The target is the bacterial phosphohistidine phosphatase SixA: MNLYLMQHGACLPQEVNSNQPLSPVGQSQMIATAQAMRVMGLWFDALLTSPRSAAVQTSRIVAEGLGYAASSVTAFAGLEPGVSIKICLEELRVCERYQSVFLCGELPLIADLASHLLTSGPRLSLALEGGALLAIGVNSLNSRSGSLRWLLQGPQLQMIASS

The starting binder was a nanobody, numbered here sequentially along its chain: QVQLQESGGGTVQPGGSLKLSCSAAPESFSRFQLMGWFRQAPGQEREFVAGIRLRDGSTYYADSVKGRFTISRDNAMNAVYLQMNSVKAEDTAVYYCAASPINLNGREPEDYAYWGQGTQVTVSS

The predicted pose of the binder on its target:
């Protein structure tokens, strides 16, 4: 199966809005990112999001840009801040039969999940910025020997969106 | 650790009624997107009976029970129920409660992450 892990787009500071929704810049970036994903021909059997505001907004922009109904985006509590990788993966097993799954969440969980899937050794240092997108191939969610197919960040996604 | 607690199984006469219950701790229940009931008779595969989507309360049923069984929820009790009416001999099985934190199709056992221990329902003639 292929897992597509996304860090949500840039959000407002907590002191401006305690829910930290996408900033205007974050919204514009995620619209361009969704266009890049469309140009790349990405498709998903499931679109899962952390229930936090910025992640939900990011996931809806992605879904809309790829031609999915907004109702296709499903909140997944296993991506909430503070949830362990163990719980996240246990619950994600219900999607293991799918070919392609999109997951949008927050740091550090998205980076820790990626590192856990890729290696049983020391944690990988993944420099992820808002809107970063990783593609990881796995045979099993338990294997910890997944393949990083690619990692794309804002500048690369912007170039793809303009092509 | 997620645990589903089933109750309400037992013996019922053909044409009778029985109500099954399934509950979980509030913190577990609040994470569920789907809950459902499956059943398994001896020598058979586990089959779908009824499901409920906890976000909007919509329900769905196997054709074999449609019009006879009703699934419902009680958010205050962190529980779902299966009201079994007009029961038949072929309804005899172990009934399993299941839950998923992800809103999938919900008709396949693989759609569910958590399972109860099962409760026996026997329709005796």

The site combined a largely nonpolar patch of the target (L48, F76, L92, V94, Y98) with charged residues, including E91 and R97. From the binder's CDR3, P101, I102 and L104 rested on the patch, Y114 hydrogen-bonded to E91, and E110 and D111 engaged R97. In CDR1, R31 formed a salt bridge with E91. All structures and binding effects here were computed, not measured. Each variant was built on the best design so far, called the parent.

D111->M + Y112->M + A113->G replaced the binder's salt bridge to target R97 and residues that grazed V94. This was predicted to yield a far looser binder, with no reliable pose. Methionine cannot pair with arginine as aspartate does, which may have contributed.

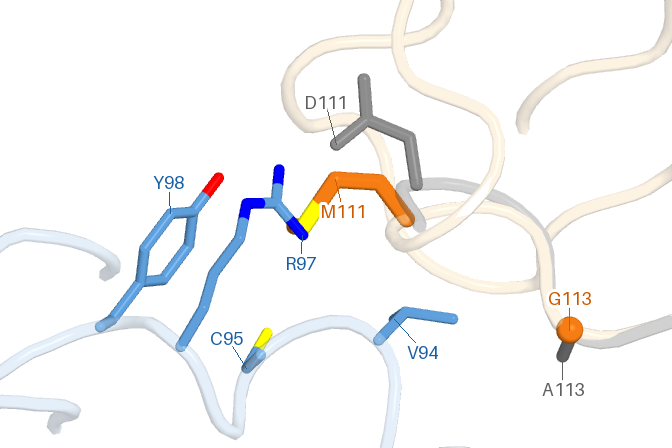
D111->M and A113->G overlaid on the parent's pose near target V94 and R97, with old side chains gray, new ones orange and target residues blue. Only one of the repeated predictions is pictured each time, with dashes for its possible hydrogen bonds; the text goes by what most predictions agree on, which may be fewer bonds.

R53->N + P101->V changed a CDR2 residue with no lasting target contact and the proline lying against target F76 and E91. The computed call was unfavorable. V101 kept both partners and N53 gained none, so the contacts did not explain the decline.

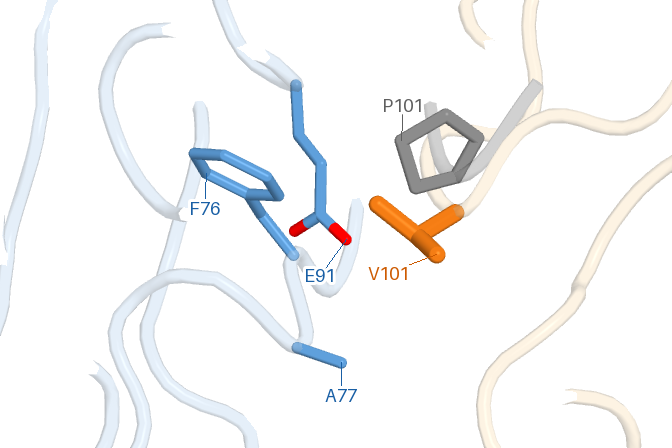
P101->V beside target F76, A77 and E91.

N103->S + Y114->R altered a residue brushing target T74 and the tyrosine bonded to E91. The pair made predicted binding much worse, and the complex could not be modelled with confidence. Arginine complements glutamate in charge, but perhaps could not replace the ring's fit against it.

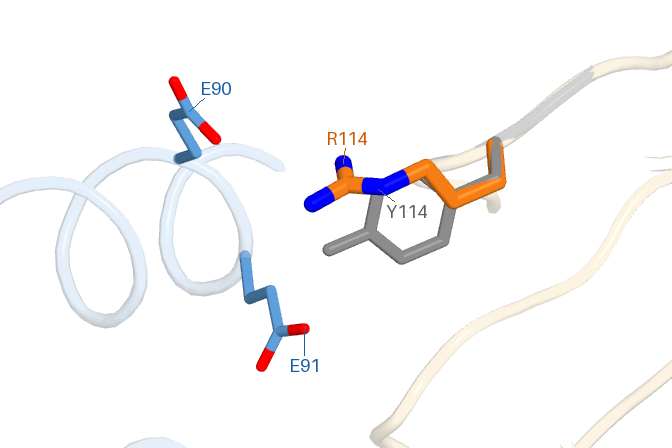
Y114->R overlaid on the parent's pose near target E90 and E91.

In S100->T + L104->K, the serine had skimmed target V94, while the leucine had leaned on V94 and Y98. A far looser binder was predicted, without a dependable pose. Placing lysine's charge against nonpolar surface was a plausible cost.

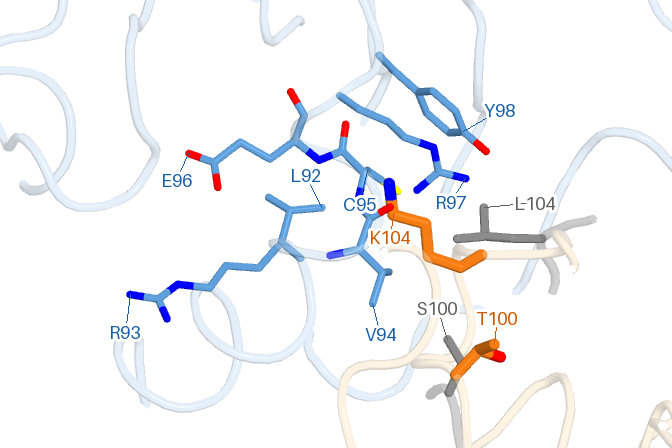
L104->K and S100->T overlaid on the parent's pose near target V94, R97 and Y98.

R55->S + N103->P + A113->G changed residues in faint contact with target A75, T74 and V94, respectively. The computed call was favorable, and this variant became the parent. P103 settled against T74, S55 made no lasting contact, and G113 still grazed V94. Elsewhere, P101 left F76 and Y114 lost its hydrogen bond to E91. Proline may have helped by stiffening the loop, but its effect was not isolated.

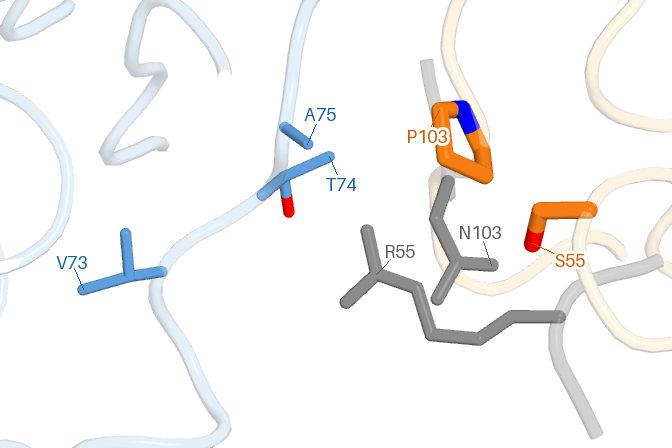
N103->P and R55->S near target T74 and A75.

I102->V + E110->Y shortened the isoleucine nestled among target L48, F76, L92 and V94, and replaced the glutamate that had a backbone hydrogen bond with R97. Modelled binding became much worse, and the pose was uncertain. Valine, one carbon smaller, may have underfilled the patch, while tyrosine removed a negative charge near R97.

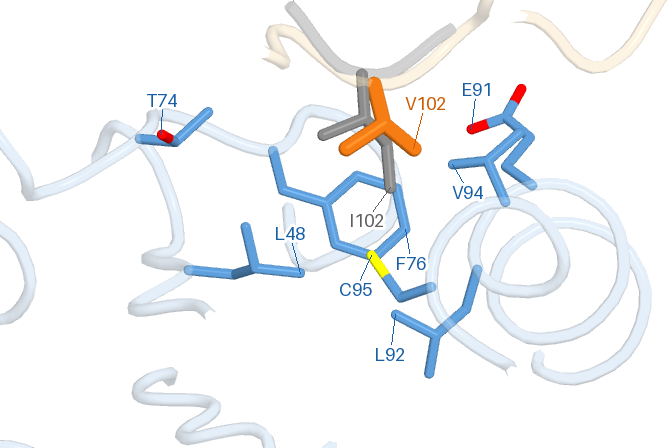
I102->V overlaid on the parent's pose among target L48, F76, L92 and V94.

R31->M + E110->D + D111->E changed the binder's salt bridge to target E91 and both acidic residues facing R97. The prediction was a far looser binder with no trustworthy pose. Methionine gave up a charge pair, and the acidic swaps preserved charge but altered reach. Either could have mattered.

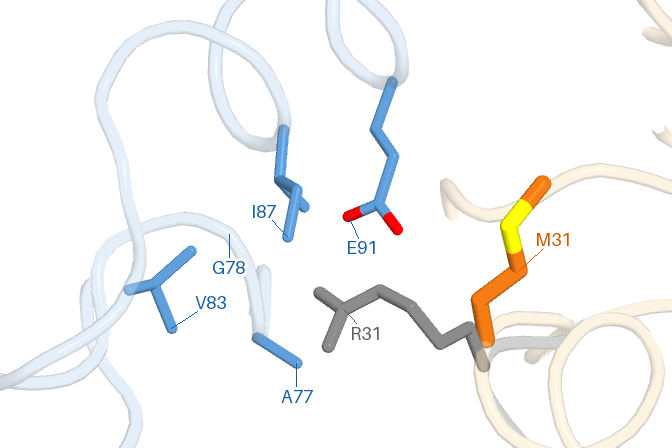
R31->M overlaid on the parent's pose near target A77, I87 and E91.

S55->K + P103->N replaced a serine with no lasting target contact and the proline resting on target T74. The computed call was favorable, so both mutations were carried forward. K55 found no steady partner, and the restored N103 only brushed T74, leaving the gain unexplained by contacts. Closer packing on T74 was apparently unnecessary.

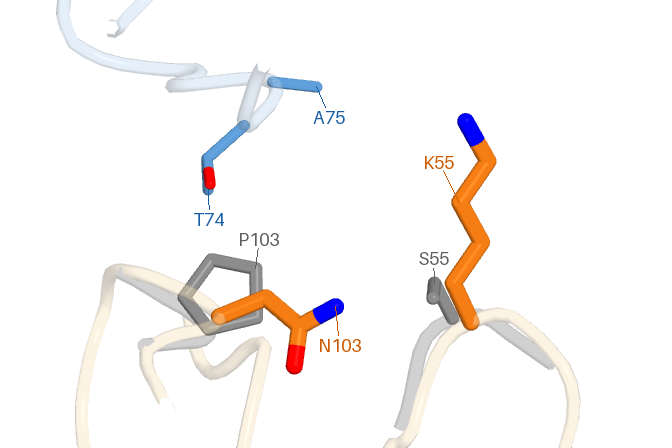
P103->N and S55->K near target T74 and A75.

R31->I + P101->T + I102->V changed the arginine and proline that contacted target E91, along with the isoleucine in the nonpolar patch. Predicted binding fell sharply, and no convincing pose emerged. The lost charge pair and the smaller side chain at 102 were again suspects, though neither was tested alone.

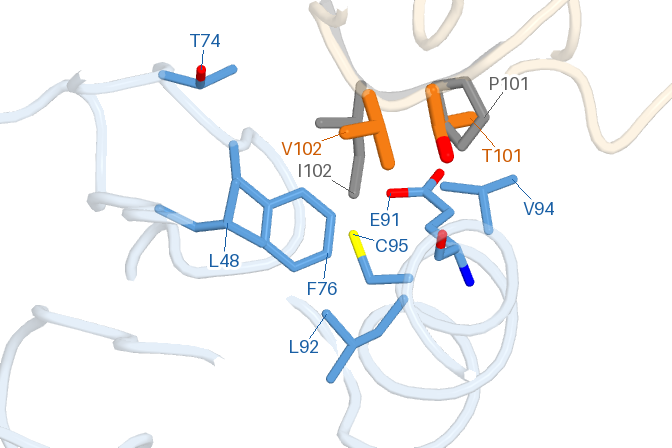
I102->V and P101->T overlaid on the parent's pose near target F76, E91 and V94.

L104->I + E110->R altered the binder's contact with target V94 and the glutamate lying along R97. This was predicted to yield a looser binder. I104 still met V94, and new contacts joined R31 to A77, P101 to F76 and I102 to C95. However, R110 lacked the backbone hydrogen bond and brought a positive charge close to R97, and this repulsion probably outweighed the extra packing.

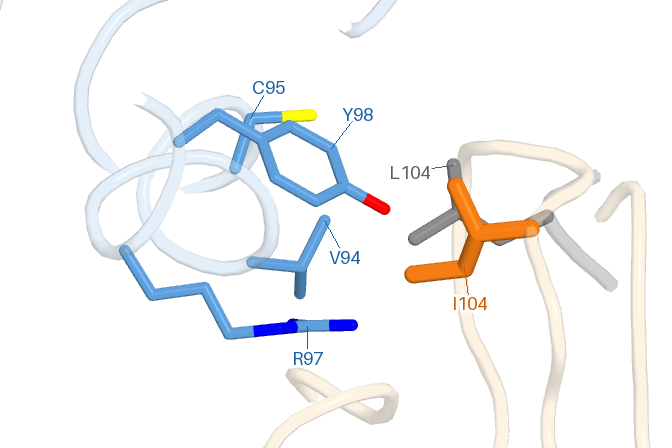
L104->I near target V94, R97 and Y98.

P101->A + G113->A replaced the proline against target E91 and the glycine grazing V94. The computed call was favorable, making this the new parent. A101 met both F76 and E91, while A113 lightly touched E90, E91, R93 and V94. Elsewhere, R31 reached A77, I102 reached C95 and Y114 regained its hydrogen bond to E91, although E110 no longer lay against R97. The alanines may have let the loop seat better, one by being small and the other by being less flexible than glycine.

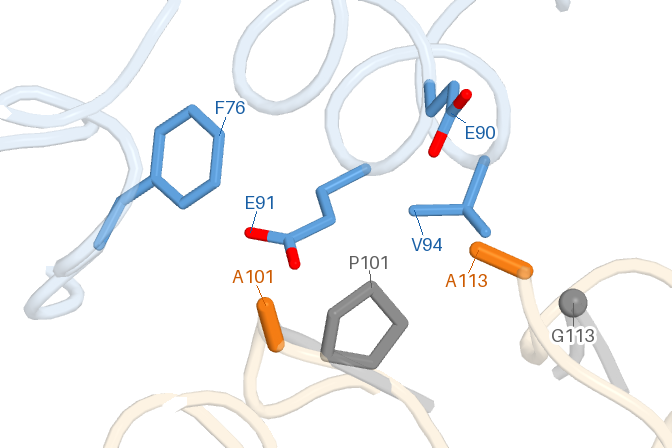
P101->A and G113->A near target F76, E90, E91 and V94.

S100->R + Y114->K changed a serine skimming target V94 and the tyrosine now hydrogen-bonded to E90 and E91. Modelled binding became much worse, with no credible pose. Arginine may have crowded position 100, and a positive charge again seemed a poor substitute for tyrosine at 114.

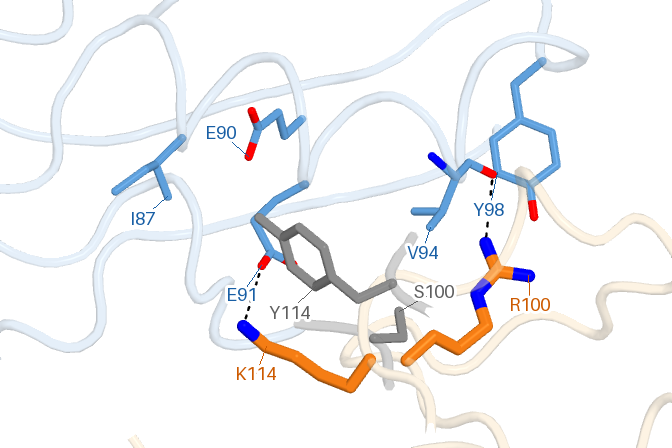
Y114->K and S100->R overlaid on the parent's pose near target E90, E91 and V94.

Q33->E + Y112->F altered residues in marginal contact with target A75 and V94, respectively. The predicted binder was about equivalent to the parent, which was retained. Both contacts stayed marginal, suggesting that neither the amide at 33 nor the hydroxyl at 112 contributed much.

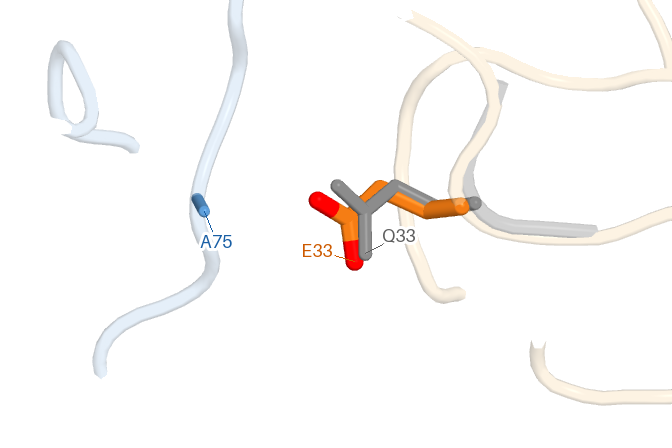
Q33->E beside target A75.

E110->A + Y112->W + Y114->L changed the binder's residues bonded to target R97, grazing V94, and bonded to E90 and E91, respectively. The computed call was strongly unfavorable. A110 kept the backbone hydrogen bond, which needed no particular side chain, and W112 still grazed V94. L114, however, made no lasting contact, and I102 lost C95. Losing tyrosine's ring and hydroxyl was the likeliest cause, although the charge at 110 had gone too.

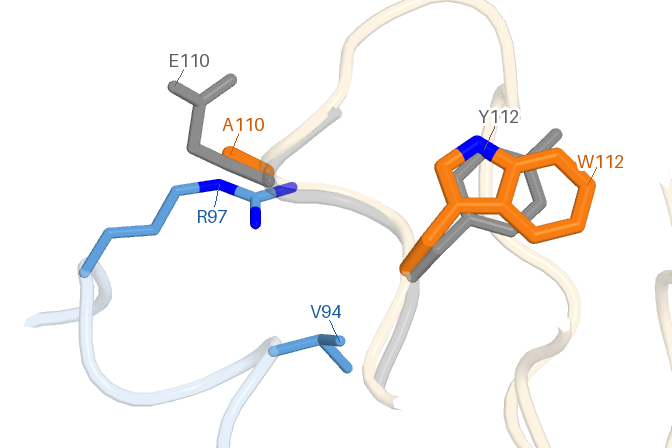
E110->A and Y112->W near target V94 and R97.

A101->T + N103->S replaced the alanine against target F76 and E91 and the asparagine brushing T74. Predicted binding became much worse. T101 gained a hydrogen bond to E91 but left F76, and S103 still brushed T74. L104 picked up C95, while I102 lost it and R31 no longer lay against E91. Branching at 101 may have displaced neighboring residues, in keeping with the earlier valine and threonine variants, but S103 had also appeared in a poor variant.

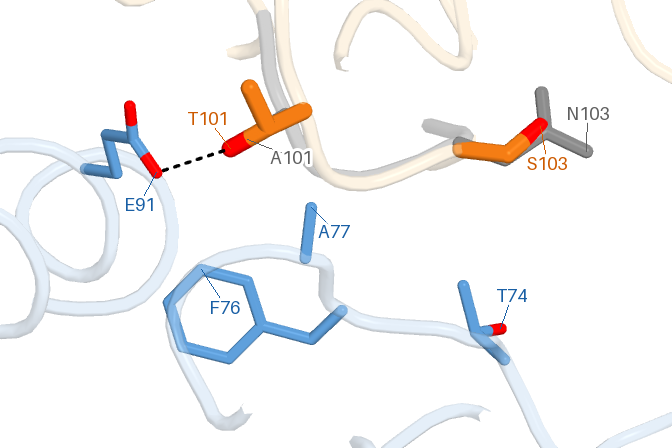
A101->T and N103->S near target T74, F76 and E91.

The best design overall was the parent produced by P101->A + G113->A: QVQLQESGGGTVQPGGSLKLSCSAAPESFSRFQLMGWFRQAPGQEREFVAGIRLKDGSTYYADSVKGRFTISRDNAMNAVYLQMNSVKAEDTAVYYCAASAINLNGREPEDYAYWGQGTQVTVSS

Because positions 103 and 113 had reverted, it differed from the start only by R55->K + P101->A. Its interface was confidently modelled, and it was predicted to bind far better than the starting nanobody.

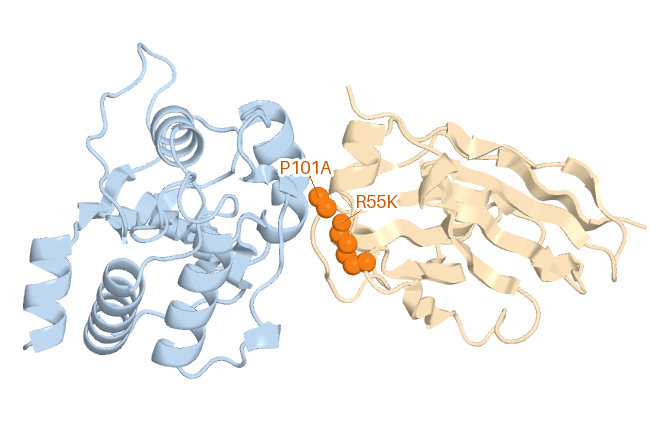
The final complex, with the target pale blue, the binder pale orange and side chains that differ from the start as orange spheres.

Since mutations always came in groups, the preferences at single positions remained inferences. The predictions favored a binder with isoleucine at 102 to fill the target's patch of L48, F76, L92, V94 and C95, flanked by a small alanine at 101 and a nonpolar leucine at 104. Around that core, they favored arginine at 31 to pair with target E91, tyrosine at 114 to hydrogen-bond with E90 and E91, and E110 and D111 facing target R97. They weighed against shortening 102, placing valine or threonine at 101, and putting positive charge at 104, 110 or 114.